# Designing a minibinder for the VHS domain of LAS seventeen-binding protein 5

How can a small protein grip a surface where lysines and arginines lie among aromatic rings and glycine-rich loops? Charged groups give up water reluctantly, while rings favor burial. That is the problem this site on the VHS domain of Saccharomyces cerevisiae LAS seventeen-binding protein 5 poses for an 84-residue binder. All structures and outcomes here are predicted, not measured.

Target sequence: TIFRIVSSRDYTLEVELAPLIQLIKADHNDYNYTVNQEEAARALRKKIKYGNRLQQSRTLDLLDLFISQGVKFTVMYNDDKLLQRLRGMATNSENSGSGEKYEPRIIKKCAAYAISWLNYITQNNLENARAYSGLYQLGQTVKQRYS

Starting binder: GDFSDEDIEDFKEFIEDIIKEAKEVYGLNDPEIIRRLIQLASRASQYSPERSQEIARSLLGIFHGGDPNAAFKLRKELKRILDS

Predicted starting complex, target first:
Amino acid sequence: TIFRIVSSRDYTLEVELAPLIQLIKADHNDYNYTVNQEEAARALRKKIKYGNRLQQSRTLDLLDLFISQGVKFTVMYNDDKLLQRLRGMATNSENSGSGEKYEPRIIKKCAAYAISWLNYITQNNLENARAYSGLYQLGQTVKQRYS
Amino acid sequence: GDFSDEDIEDFKEFIEDIIKEAKEVYGLNDPEIIRRLIQLASRASQYSPERSQEIARSLLGIFHGGDPNAAFKLRKELKRILDS
């Protein structure tokens, strides 16, 4: 589902967002909610690592839409592999899975989002919320890299 | 070399995504292509980081290039990768 949404311009992210969020929430089943977040983080990370420019761009947009809707996907936002990939892209310190450098526009977009998420966390006094601890650290790292 | 267990798993997952993309997006349900992709995934731990990057680049180029001959190129490339 994430794969199809980020792989085609035929999907409008805003239209697909609410059904996707409800699917992940799994009618509040705690086990499925955790598993679905892990699978979503895995799908997002894979498209950052191995996606083409469109897929990478749309994956960043989708993640930002989750965060901007205020959904506290604690497991997804704290997935170490996803965070490492976002950091590597945003700081231009890692190449994609094909060994190629990420395109500069995608690097800048990822960095801008990481800083935007940090600002969101700070402005809403969410520094101590468990859901945002990984994103907070990501934003600080990216901000310092470019200071 | 430097290919961690995590990197091997990521490469296996990439191949699995190629199988899904081939079936669902491009309609490539050739059993031989699928079998060779599964075989490639099973060999993930045998490849150097550089070799896995070459394989990923080649497969991505086939799908992301929009080539109408993608099925033929994929079959040919998988044979070369697995025979080498």

Each round mutates the parent sequence, meaning the best binder so far.

## Round 1

K20E+I34T changes helices 1 and 2 of the starting binder, which has no reliable placement on the target. How does this variant fare by comparison?

Result: It is predicted to fare slightly better and becomes the parent sequence. Neither new residue touches the target consistently, so their contacts do not explain the gain. Added negative charge may suit this basic surface.

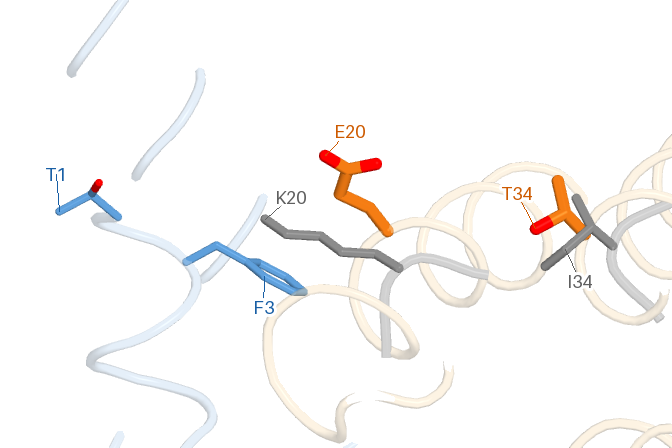
K20E+I34T with target T1 and F3; old side chains are gray, new ones orange and target residues blue. These views use one predicted model apiece and draw its polar contacts as dashes; the text follows the consensus of the predictions, so the two can differ.

## Round 2

Binder A56, in helix 3, rests against target Y50, while binder R43, Q46 and E50 make no lasting contact. Should we expect R43L+Q46T+E50D+A56E to improve the design?

Result: No, expect a decline. The variant has no dependable pose. Glutamate may fit poorly where alanine meets the ring, though any of the mutations could contribute.

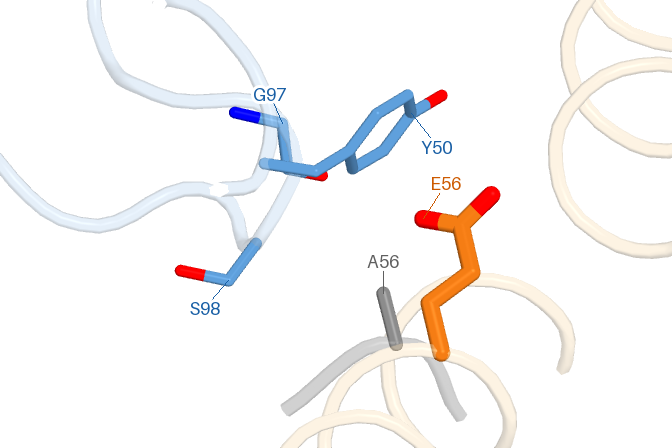
A56E with target Y50, G97 and S98.

## Round 3

In helix 1, binder D17 grazes target R42 and K46, binder E24 pairs with target R4, and binder V25 touches target S7. In helix 3, binder L60 lies against target Y50. Is it correct that D17W+E24W+V25L+L60E outperforms the parent sequence?

Result: No, it is predicted to underperform, and its placement becomes uncertain. Removing a salt bridge and putting charge against the tyrosine are both plausible costs.

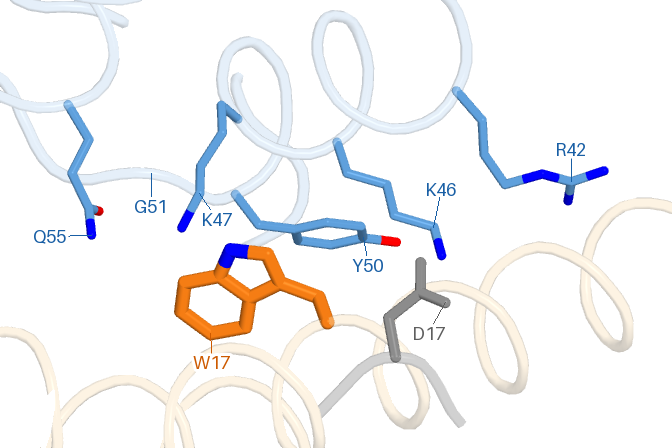
D17W with target R42, K46, K47, Y50, G51 and Q55.

## Round 4

Binder E21, in helix 1, leans on target F3 and forms a salt bridge with target K47. Is E21L deleterious to binding?

Result: Yes, it is predicted to be deleterious. No convincing pose remains, probably because leucine cannot replace the carboxylate as the lysine's partner.

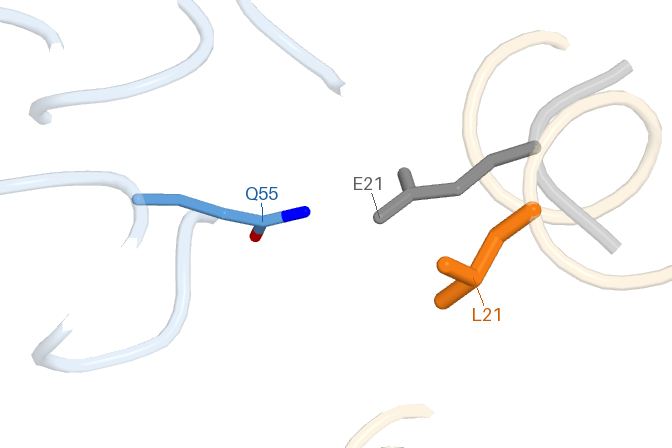
E21L with target Q55, the old binder overlaid on the new pose.

## Round 5

Binder F63, in helix 3, has no consistent contact with the target. Is there any binding benefit from F63I?

Result: Yes, a large predicted benefit, and the mutation is kept. Isoleucine makes no lasting contact either, but the interface shifts. Binder D10 gains a backbone hydrogen bond with target Y50, and binder E13 gains salt bridges to target R45 and K81. Binder E6, D7 and A56 release target K81, K49 and Y50, respectively. The smaller, branched side chain may act indirectly by changing how the binder's helices settle.

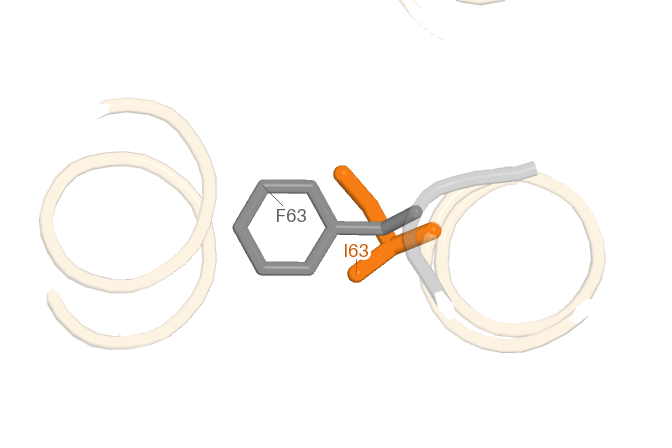
F63I, with no target residue near enough to draw.

## Round 6

Binder E21 now hydrogen-bonds to target Q55 as well as engaging target F3 and K47. Is E21M expected to increase affinity?

Result: No, a large decrease is expected, with no reliable pose. Methionine is flexible but, like leucine, uncharged, suggesting that this position needs glutamate's polar end.

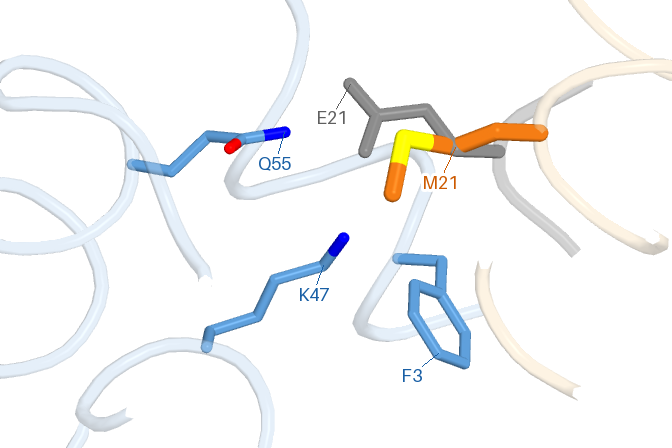
E21M with target F3, K47 and Q55.

## Round 7

Binder D10 pairs with target K49, K81 and R85 and hydrogen-bonds with target Y50, which binder F11 brushes. Binder D17 touches target K46 and pairs with target K47, while binder Q53 rests on target S98 and G99. How does D10W+F11W+D17L+Q53T compare with the parent sequence?

Result: It is predicted to fare far worse and finds no settled position. Replacing acids with hydrophobic groups probably leaves the target's positive charges without partners.

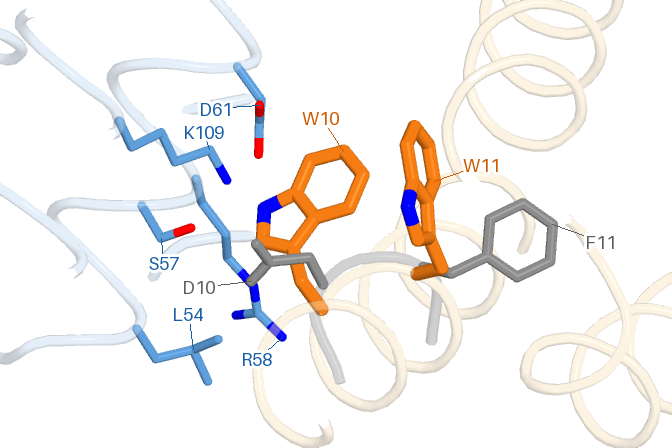
D10W+F11W with target L54, S57, R58, D61 and K109, the old binder overlaid on the new pose.

## Round 8

Binder D7 now lacks a regular partner, and binder A56 only skims target G97 and S98. Should we expect improvement from D7E+A56Q?

Result: No, expect a steep decline, with an uncertain pose. Both glutamate and glutamine at position 56 accompany losses, so space may be tight there, although neither is tested alone.

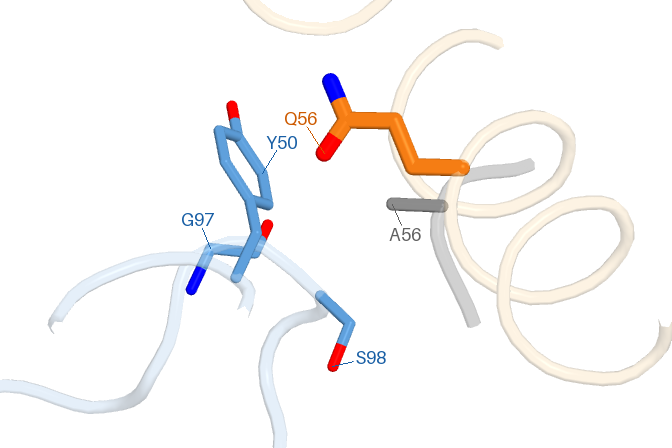
A56Q with target Y50, G97 and S98.

## Round 9

In helix 3, binder R57 lies against target S98 and E100 and hydrogen-bonds to that serine's backbone. Binder S52 makes no lasting contact. Is it correct that S52L+R57K outperforms the parent sequence?

Result: No, it is predicted to underperform by a wide margin. Lysine keeps the packing and pairs with target E100 but loses the hydrogen bond, while binder L52 remains unengaged. Among other shifts, binder E20 releases target K46, and binder L60 leaves target Y50. The new salt bridge apparently cannot offset these losses.

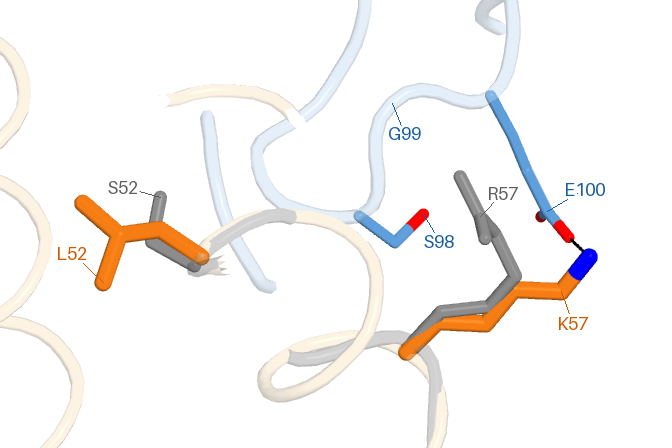
S52L+R57K with target S98, G99 and E100.

## Round 10

Binder E13 pairs with target R42, R45, K81 and R85, and binder E24 with target R4. Binder Q53 touches target S98 and G99. Binder H64, in helix 3, meets target G51 and N52 and hydrogen-bonds to target Q55. Is E13D+E24D+Q53E+H64A deleterious?

Result: Yes, it is predicted to be strongly deleterious, leaving no trustworthy pose. Aspartate preserves charge but may lack reach, and alanine cannot supply histidine's hydrogen bond. These effects cannot be separated here.

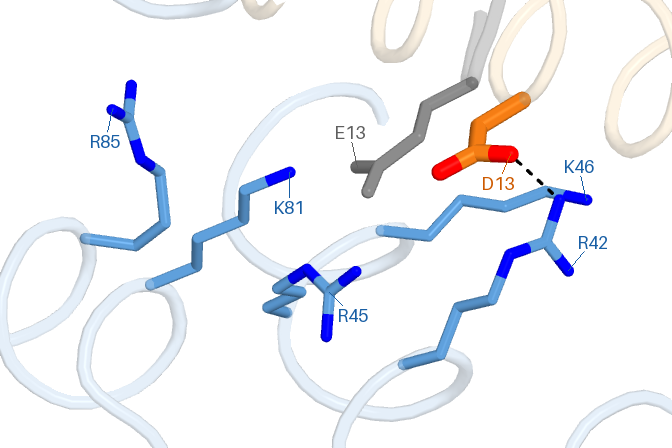
E13D with target R42, R45, K46, K81 and R85.

## Round 11

Binder E9, in helix 1, grazes target K81, and binder H64 engages target G51, N52 and Q55. Does E9Q+H64Q bring any binding benefit?

Result: None; it is a large predicted liability. Binder Q9 still grazes the lysine, but binder Q64 retains only target N52. Binder E13 also loses target K81 and R85, despite a new hydrogen bond with target K46. Losing the histidine ring may unsettle the wider interface.

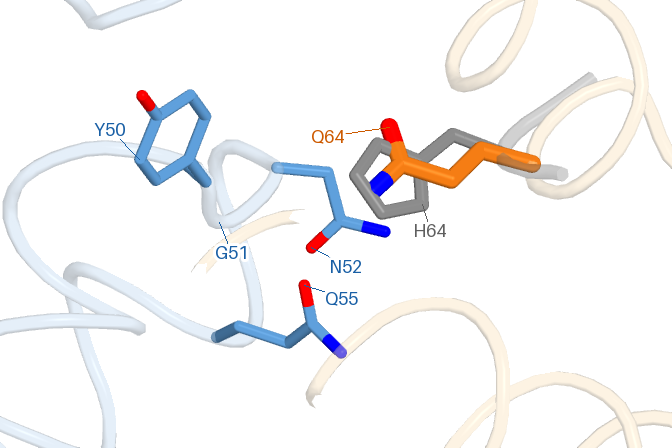
H64Q with target Y50, G51, N52 and Q55.

## Round 12

Binder E9 just reaches target K81, and binder L60 sits against target Y50. Is E9Y+L60N expected to raise affinity?

Result: No, a large decrease is expected. Binder Y9 settles against target K81, and binder N60 hydrogen-bonds to the backbone of target Y50. However, binder D10 loses its bond with that tyrosine, and several salt bridges rearrange. As with L60E, losing nonpolar contact may be the cost.

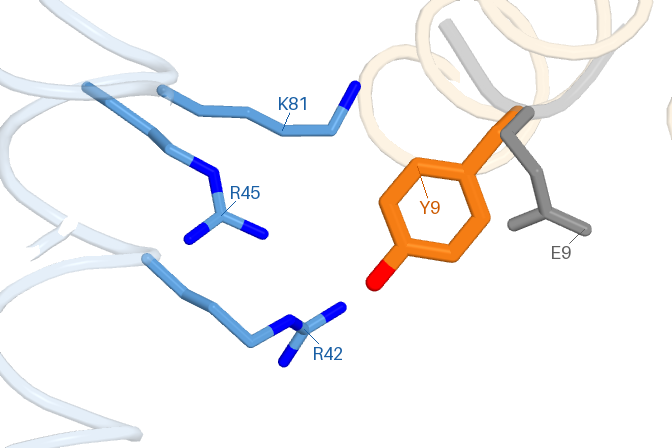
E9Y with target R42, R45 and K81.

## Round 13

Binder D17 touches target K46 and pairs with target K47. Binder L28 (loop), R36 (helix 2) and A70 (helix 4) have no consistent target partners. How does D17F+L28I+R36K+A70M fare?

Result: It is predicted to fare better and becomes the parent sequence. Binder F17 nestles among target F3, K46, K47 and Y50, while the other new residues stay unengaged. Binder H64 gains a bond to the backbone of target Y50, though some salt bridges to target K81 and R85 disappear. Phenylalanine plausibly helps by fitting between rings and lysine stems, but is not tested alone. Earlier losses with tryptophan and leucine here could reflect their shapes or accompanying mutations.

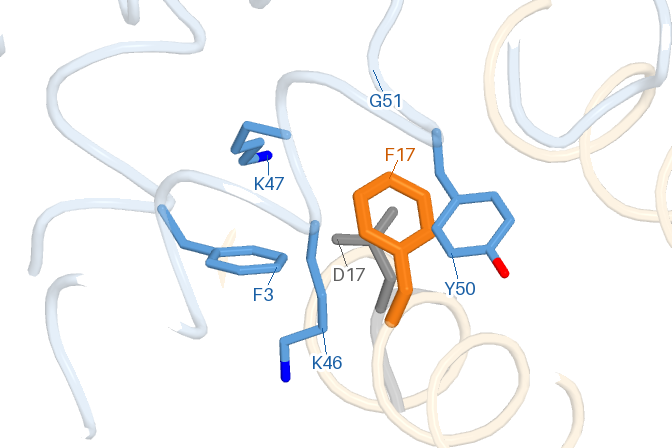
D17F with target F3, K46, K47, Y50 and G51.

## Round 14

Binder F17 contacts target F3, K46, K47 and Y50, and binder E20 touches target F3 and pairs with target K46. Binder I28 and I63 make no lasting contact. Should we expect F17D+E20K+I28L+I63F to improve the design?

Result: No, expect a large decline. Binder D17 only brushes target F3, R42 and K46, and binder K20 still touches target F3 but loses the salt bridge. Lost packing, charge repulsion and the reversal of F63I probably all contribute.

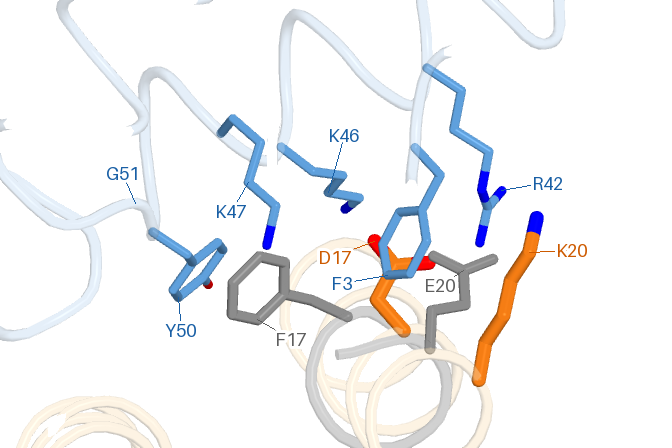
F17D+E20K with target F3, R42, K46, K47, Y50 and G51.

## What this target wants

The best design, from round 13, carries D17F+K20E+L28I+I34T+R36K+F63I+A70M. It is predicted to be far better than the start, with a confidently modelled interface.

Final binder: GDFSDEDIEDFKEFIEFIIEEAKEVYGINDPEITRKLIQLASRASQYSPERSQEIARSLLGIIHGGDPNMAFKLRKELKRILDS

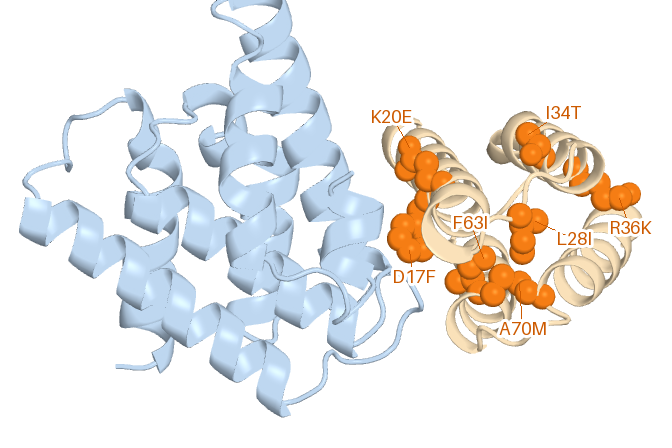
The final complex, with the target pale blue, the binder pale orange and side chains that differ from the start as orange spheres.

The predictions favor an acidic helix 1, with binder D10, E13, E16, E20, E21 and E24 facing the target's lysines and arginines. Of these, E21 has the most direct support. Binder F14, F17 and L60 supply nonpolar surfaces around target Y50, while binder Q53 and H64 offer polar groups to the target's loops. Isoleucine is favored over phenylalanine at binder position 63, apparently indirectly.

The predictions argue against hydrophobic replacements for binder E21. More tentatively, since the mutations come in groups, they disfavor shortening binder E13 and E24, enlarging A56, making L60 polar, or replacing R57 or H64.